Interviewer: How can a small helical protein cover a nonpolar patch while accommodating the charged side chains around it? That is the problem at this site on pyruvate carboxylase subunit B from Archaeoglobales.

The target sequence: MKLKDEIIKALEDFFRSAKDYRRVQWELDNIIYPYIGNYIANGYLTKEEGKEIFEFCEKKLKELKNQGVQPSSS

The starting 74-residue minibinder: SEINEQISIIAKLFLIIVKRTSKSPKEAERKAREPLEELFEKAKKNYGLNEKQAKSLKELLDRMLKEFIEEISQ

In silico complex, binder last:
Amino acid sequence: MKLKDEIIKALEDFFRSAKDYRRVQWELDNIIYPYIGNYIANGYLTKEEGKEIFEFCEKKLKELKNQGVQPSSS
Amino acid sequence: SEINEQISIIAKLFLIIVKRTSKSPKEAERKAREPLEELFEKAKKNYGLNEKQAKSLKELLDRMLKEFIEEISQ
């Protein structure tokens, strides 16, 4: 399994456990994104792989924001 | 605590990357320590952890590091 795929798998767990949109946003902006950038700079990830990870995170963050307004049904 | 839970998942992400980018347990331990220390300091400052909360988070991260090293040594 590629490093990018392992990172995305771990980020799925991160977003699944998330309970506070603003906390997750801060953790992305101040912790996770800087380290992904460092991994690109060190050659562990390509720029394309890094872009995929950033896009995945932004999609999940948007979904997390929207969960608070969607009705539960059953 | 919810802060400890969220931070531990971020720490897990960093340890996965260290495992995939390291050639030996010695290298993995060396490469894992700095990001976990930075994570602790950032979390402590951002969430305003008191002494008890900071000690609890530090002990959690130290335990995660020890468990990680034991796992990769097997």
């Amino acid at each position: 399994m590629k490093l990018k795929d392992e990172i995305i798998k771990a980020l799925e767990d991160f977003f699944r456990s998330a309970k506070d949109y603003r906390r997750v946003q801060w953790e992305l902006d101040n912790i996770i994104y800087p380290y992904i950038g460092n991994y690109i700079a060190n050659g562990y990830l390509t720029k394309e792989e890094g872009k995929e990870i950033f896009e995945f995170c932004e999609k999940k963050l948007k979904e997390l924001k929207n969960q608070g307004v969607q009705p539960s049904s059953s | 605590s919810e802060i400890n839970e969220q931070i531990s998942i971020i720490a897990k992400l960093f340890l996965i990357i260290v495992k995939r980018t390291s050639k030996s347990p010695k290298e993995a331990e060396r490469k894992a320590r700095e990001p976990l220390e930075e994570l602790f300091e950032k979390a402590k400052k951002n969430y305003g952890l008191n002494e008890k909360q900071a000690k609890s988070l530090k002990e959690l991260l130290d335990r995660m590091l020890k468990e990680f090293i034991e796992e990769i040594s097997q």

Designer: Every structure and binding effect here comes from computation, not experiment. Each variant is compared with the template, the best design so far. Replacements are always in the binder, and I label target residues as such.

Interviewer: In helix 1, binder F14 touches target I31 and Y35, while R20 pairs with target E6 and hydrogen-bonds to M1's backbone. Is binding better with F14V and R20V?

Designer: No, it is predicted to be far worse, with no reliable pose. Valine probably reaches neither patch, though the two effects can't be separated.

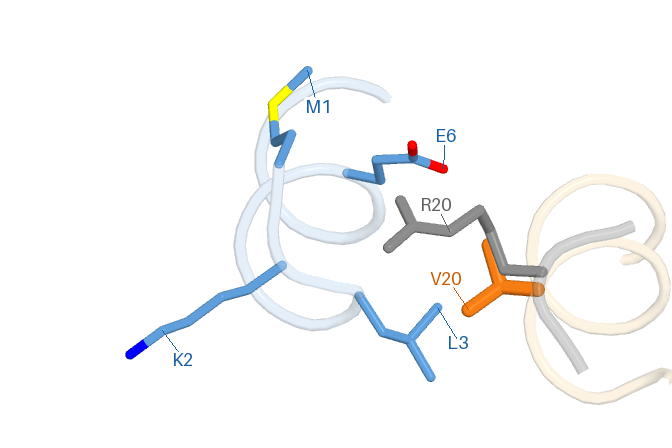
R20V overlaid on the template's pose near target M1, L3 and E6, with the old side chain gray, the new orange and the target blue. Throughout, dashed lines are the polar contacts of just the one model drawn; the text follows the consensus of the predictions, so the two can differ.

Interviewer: I10 contacts target F14, E27 and I32; L13 meets target I7 and A10. True or false: I10L with L13G strengthens binding.

Designer: False; predicted binding weakens, and the pose is uncertain. Glycine removes a nonpolar side chain and may loosen the helix.

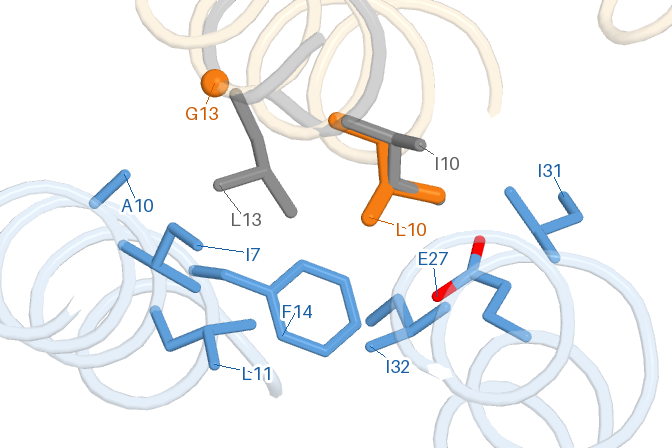
I10L and L13G near target I7, A10, F14 and I32.

Interviewer: In helix 2, K31 hydrogen-bonds to target Y44, and P35 rests against target Y35. Is K31T with P35I enhancing, neutral or detrimental?

Designer: Neutral, as modelled. I35 keeps the tyrosine contact, while T31 loses the hydrogen bond, which may be dispensable or offset by new contacts elsewhere.

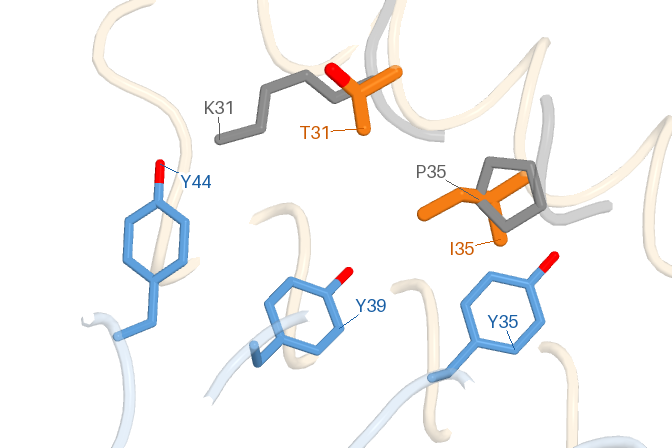
K31T and P35I near target Y35, Y39 and Y44.

Interviewer: Suppose I introduce L13A and I17L, where the old residues together cover target L3, I7, A10 and Y39. What happens?

Designer: Predicted binding drops sharply, and no dependable pose emerges. Alanine may leave a gap that the reshaped neighbour cannot fill.

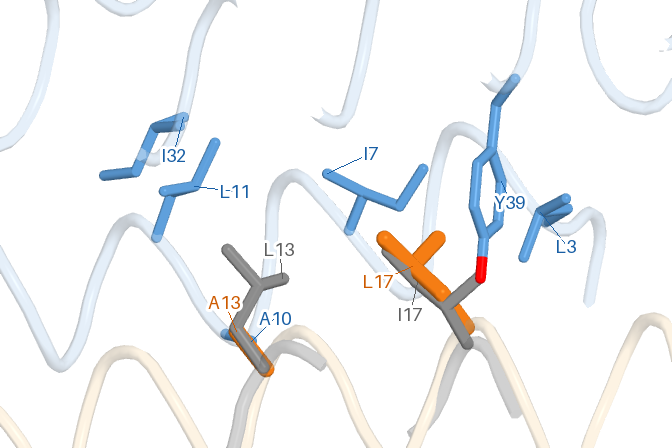
L13A and I17L near target L3, I7, A10 and Y39.

Interviewer: Would L13Q with I16H, changing residues that touch target I7, A10 and E6, beat the template?

Designer: Probably not; it is predicted to fall far short, without a settled pose. All three variants lacking L13 lose ground, suggesting a need for nonpolar bulk there, though none isolates it.

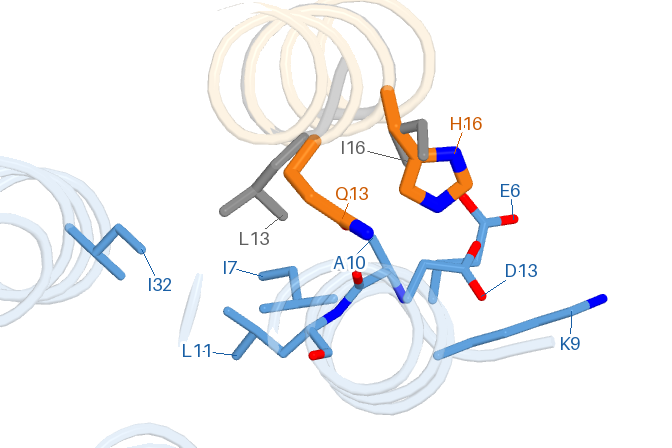
L13Q and I16H overlaid on the template's pose near target E6, I7 and A10.

Interviewer: I3 grazes target R23, and Q6 only brushes the region around target F14, S17 and E27. Do I3T and Q6R leave binding unchanged?

Designer: No, predicted binding rises greatly, and this becomes the template. R6 forms a salt bridge with target E27, lies against F14 and A18, and hydrogen-bonds to S17 and the F14 backbone. T3 remains peripheral, so arginine's reach and charge are the likelier cause, although both changed together.

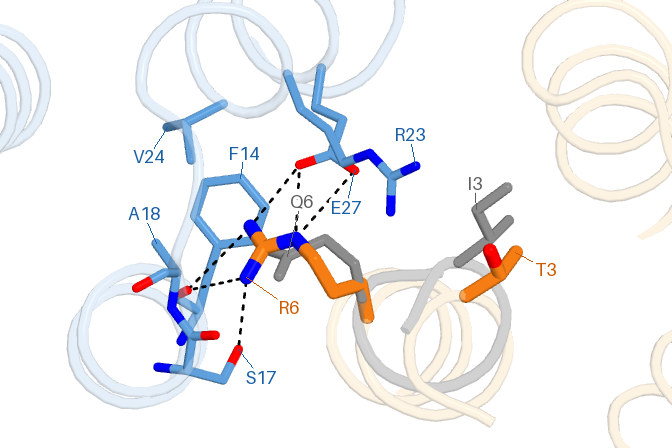
I3T and Q6R near target F14, S17, R23 and E27.

Interviewer: I9 touches target D13 and F14, and helix 2's N46 touches target W26. Is binding better with I9K and N46G?

Designer: Yes, better in the prediction, and both carry forward. K9 retains those contacts, reaches target S17 and pairs with D13's charge, while G46 largely withdraws from target W26. Either could help.

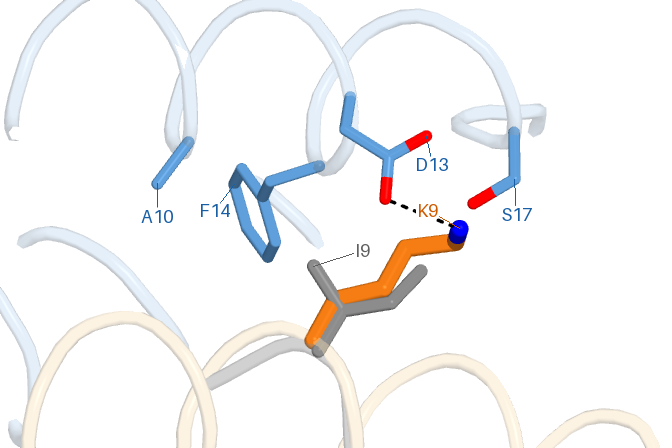
I9K near target D13, F14 and S17.

Interviewer: E5 skims target S17, and K9 has that salt bridge. True or false: E5K with K9I strengthens binding.

Designer: False; computed binding is essentially unchanged, so the template stays. K5 finds no lasting partner, and I9 still touches target D13 and F14. The salt bridge appears optional.

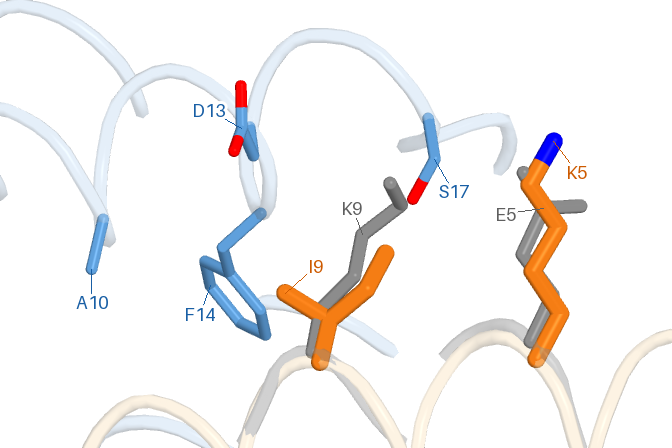
E5K and K9I near target D13, F14 and S17.

Interviewer: T21 meets target Y39 and Y44, while G46 hardly reaches target W26. How would you classify T21I with G46V?

Designer: Detrimental, by prediction. I21 keeps both tyrosines, and V46 restores contact with target W26. Bulk at 46 may be unwelcome, but the contacts don't explain the loss.

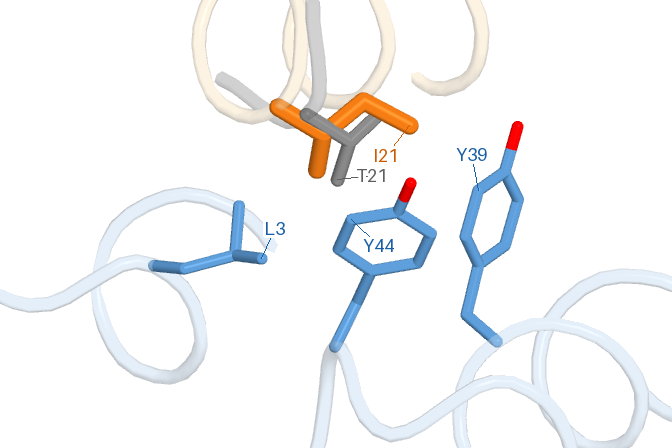
T21I near target L3, Y39 and Y44.

Interviewer: K42 hydrogen-bonds to target N30's backbone and touches I31; E5 lies at the edge by target S17. What happens if I introduce E5L and K42W?

Designer: Modelled binding decreases. L5 stays marginal, while W42 leans on target W26 and N30 without the hydrogen bond, perhaps a poor exchange.

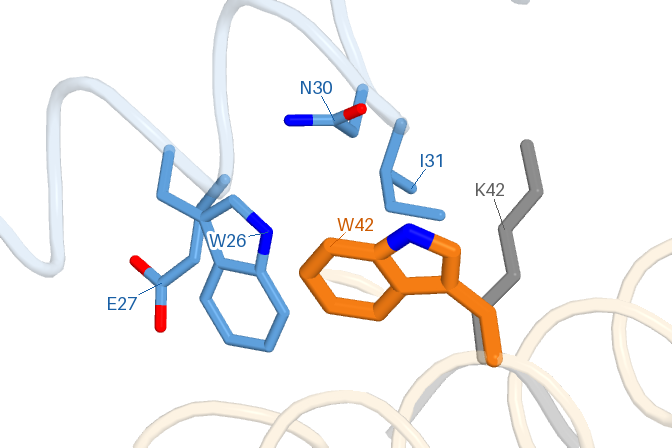
K42W near target W26, N30 and I31.

Interviewer: K9 pairs with target D13, and I17 now contacts target I7, Y35 and Y39. Would K9Q with I17N beat the template?

Designer: Probably not; they are predicted to be even. Q9 keeps target F14, and N17 shifts to target L3, Y39 and Y44, possibly compensating for lost packing.

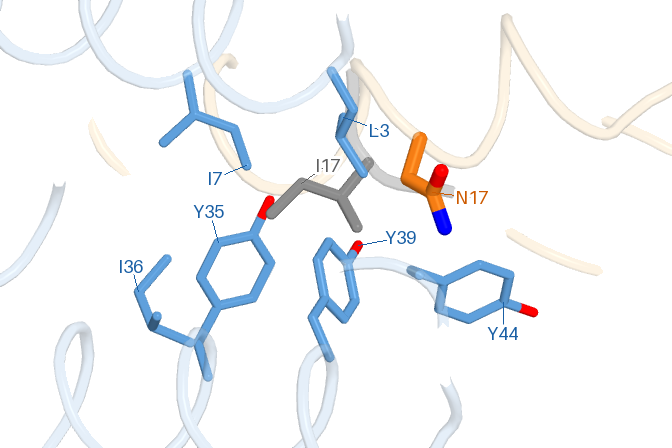
I17N near target L3, I7, Y39 and Y44.

Interviewer: E2 scarcely meets target K19, and P35 sits against target Y35. Do E2Y and P35A leave binding unchanged?

Designer: No, predicted binding goes up, and both join the template. Y2 lies along target K19 and R23 and hydrogen-bonds to K19's backbone. A35 keeps its tyrosine contact and may suit a helix better than proline. Either could contribute.

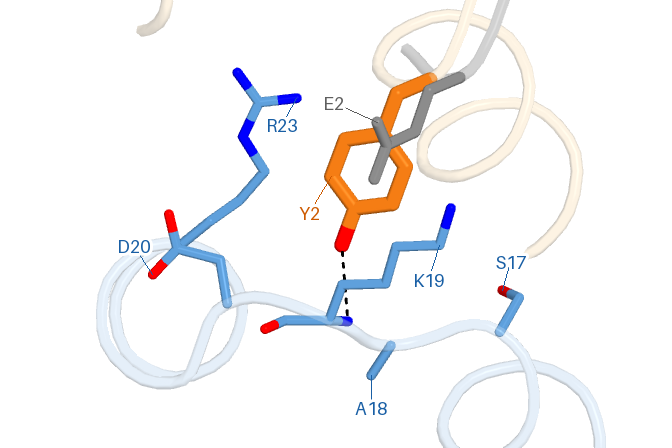
E2Y near target K19 and R23.

Interviewer: R6 and Y47 both bond to target E27, and Y47 also touches target R23 and W26. Is binding better with R6W and Y47W?

Designer: No, far worse in the model. Both tryptophans make contact, but the salt bridge and hydrogen bonds at these positions vanish. Bulk apparently cannot substitute for polar partners around this carboxylate.

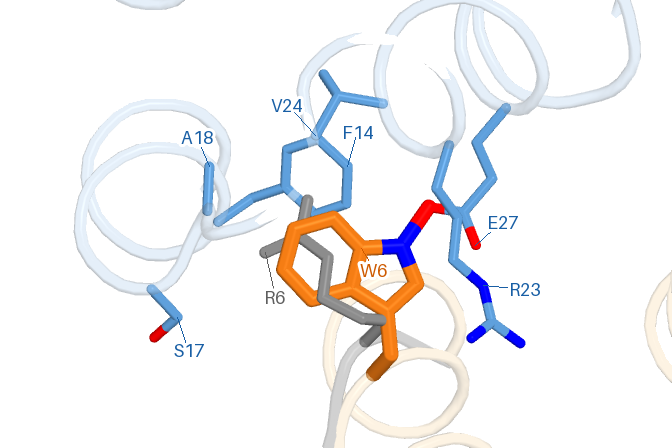
R6W near target F14, S17 and E27.

Interviewer: R20 engages target M1, L3 and E6; A35 touches target Y35. True or false: R20N with A35V strengthens binding.

Designer: False; it is expected to weaken. V35 keeps its contact, but N20 retains only target L3, probably being too short to reach E6.

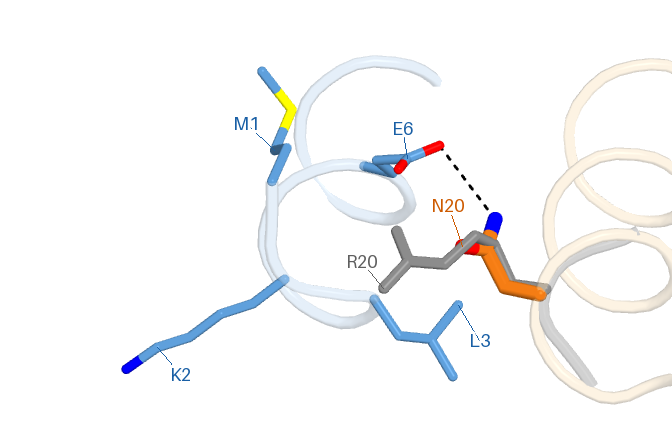
R20N near target M1, L3 and E6.

Interviewer: I10 sits among target F14, E27, I31 and I32, and K42 bonds to target N30. How would you classify I10L with K42A?

Designer: Detrimental, as computed. L10 loses target E27, and A42 keeps target I31 but loses the hydrogen bond. Both branching shape and lysine's reach may matter.

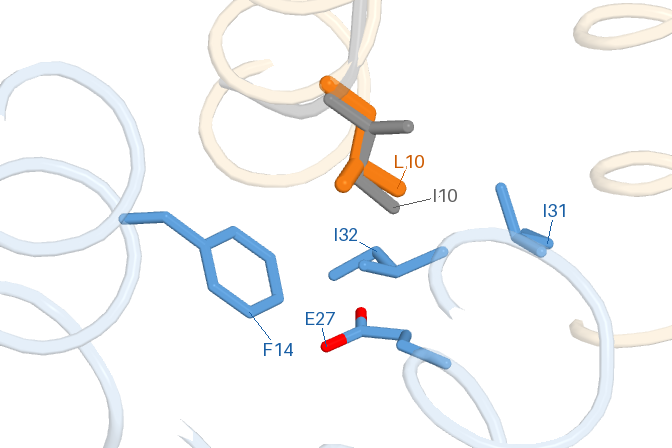
I10L near target F14, E27, I31 and I32.

Interviewer: Suppose I introduce I17M and R20F, where isoleucine meets target I7, Y35 and Y39 and arginine bonds to target M1 and E6. What happens?

Designer: Predicted binding stays put. F20 touches target L3 and E6 without arginine's bonds. M17 adds target I36 and a backbone hydrogen bond to target Y39, which may compensate.

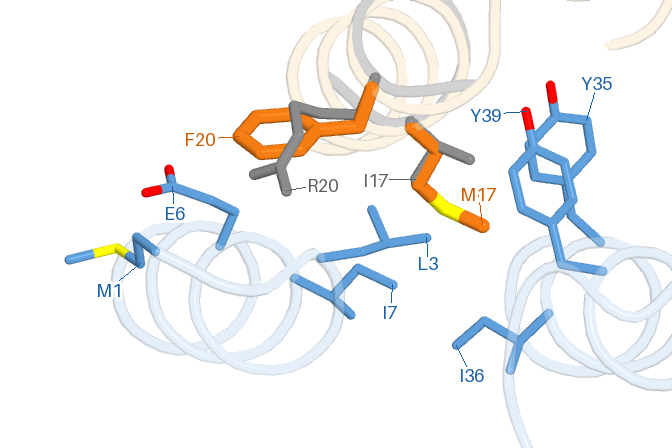
I17M and R20F near target L3, E6, I36 and Y39.

Interviewer: Starting from those same template contacts, would I17Y with R20Y come out ahead?

Designer: Probably not; it is predicted to trail badly. Y17 leaves target I7 and Y35 for Y44 and a hydrogen bond to N42, while Y20 keeps only target L3. Two large rings may disturb the helix's seating, since L13 also loses target A10.

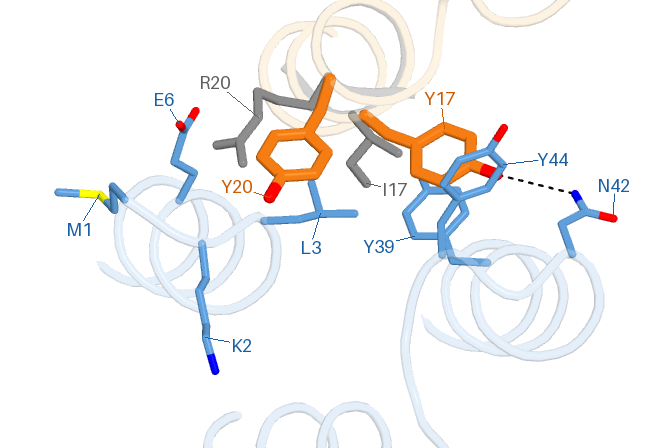
I17Y and R20Y near target L3, Y39, N42 and Y44.

Interviewer: Binder F14 covers target I31 and Y35, and R20 still bonds to target M1 and E6. Do F14W and R20L leave binding unchanged?

Designer: No, modelled binding goes down. W14 reaches target I32 as binder I10 and L13 lose it, suggesting crowding. L20 keeps some packing but no polar bonds.

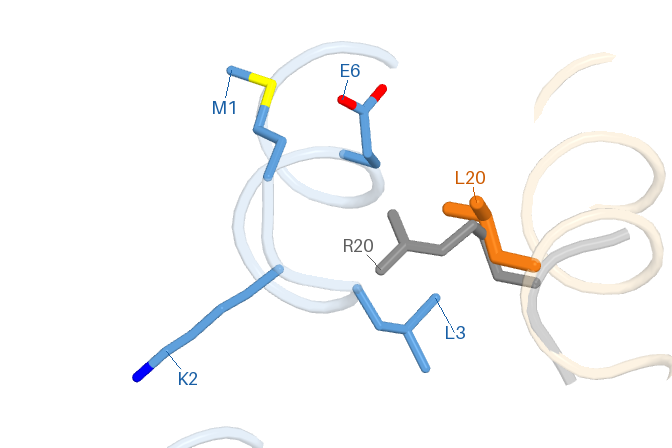
R20L near target M1, L3 and E6.

Interviewer: Which design ranks highest overall?

Designer: The one carrying E2Y, I3T, Q6R, I9K, P35A and N46G, predicted to bind far better than the start, with a confidently modelled interface.

Its sequence: SYTNERISKIAKLFLIIVKRTSKSPKEAERKAREALEELFEKAKKGYGLNEKQAKSLKELLDRMLKEFIEEISQ

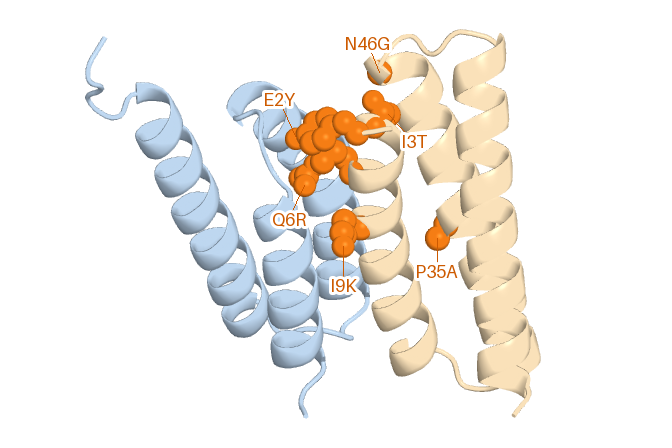
The final complex, with the target pale blue, the binder pale orange and changed side chains as orange spheres.

Interviewer: What does this target want from a binder?

Designer: The predictions favor a nonpolar stripe of binder I10, L13 and F14, flanked by polar anchors: R6 and Y47 toward target E27, R20 toward target E6, and K42 toward target N30's backbone. They also favor tyrosine at 2 and small residues at 35 and 46, although paired replacements leave individual credit uncertain. Positions 9 and 17 tolerate some variety. They argue against shrinking L13 or making it polar, putting tyrosines at both 17 and 20, and trading the anchors' bonds for bulk without compensating contacts.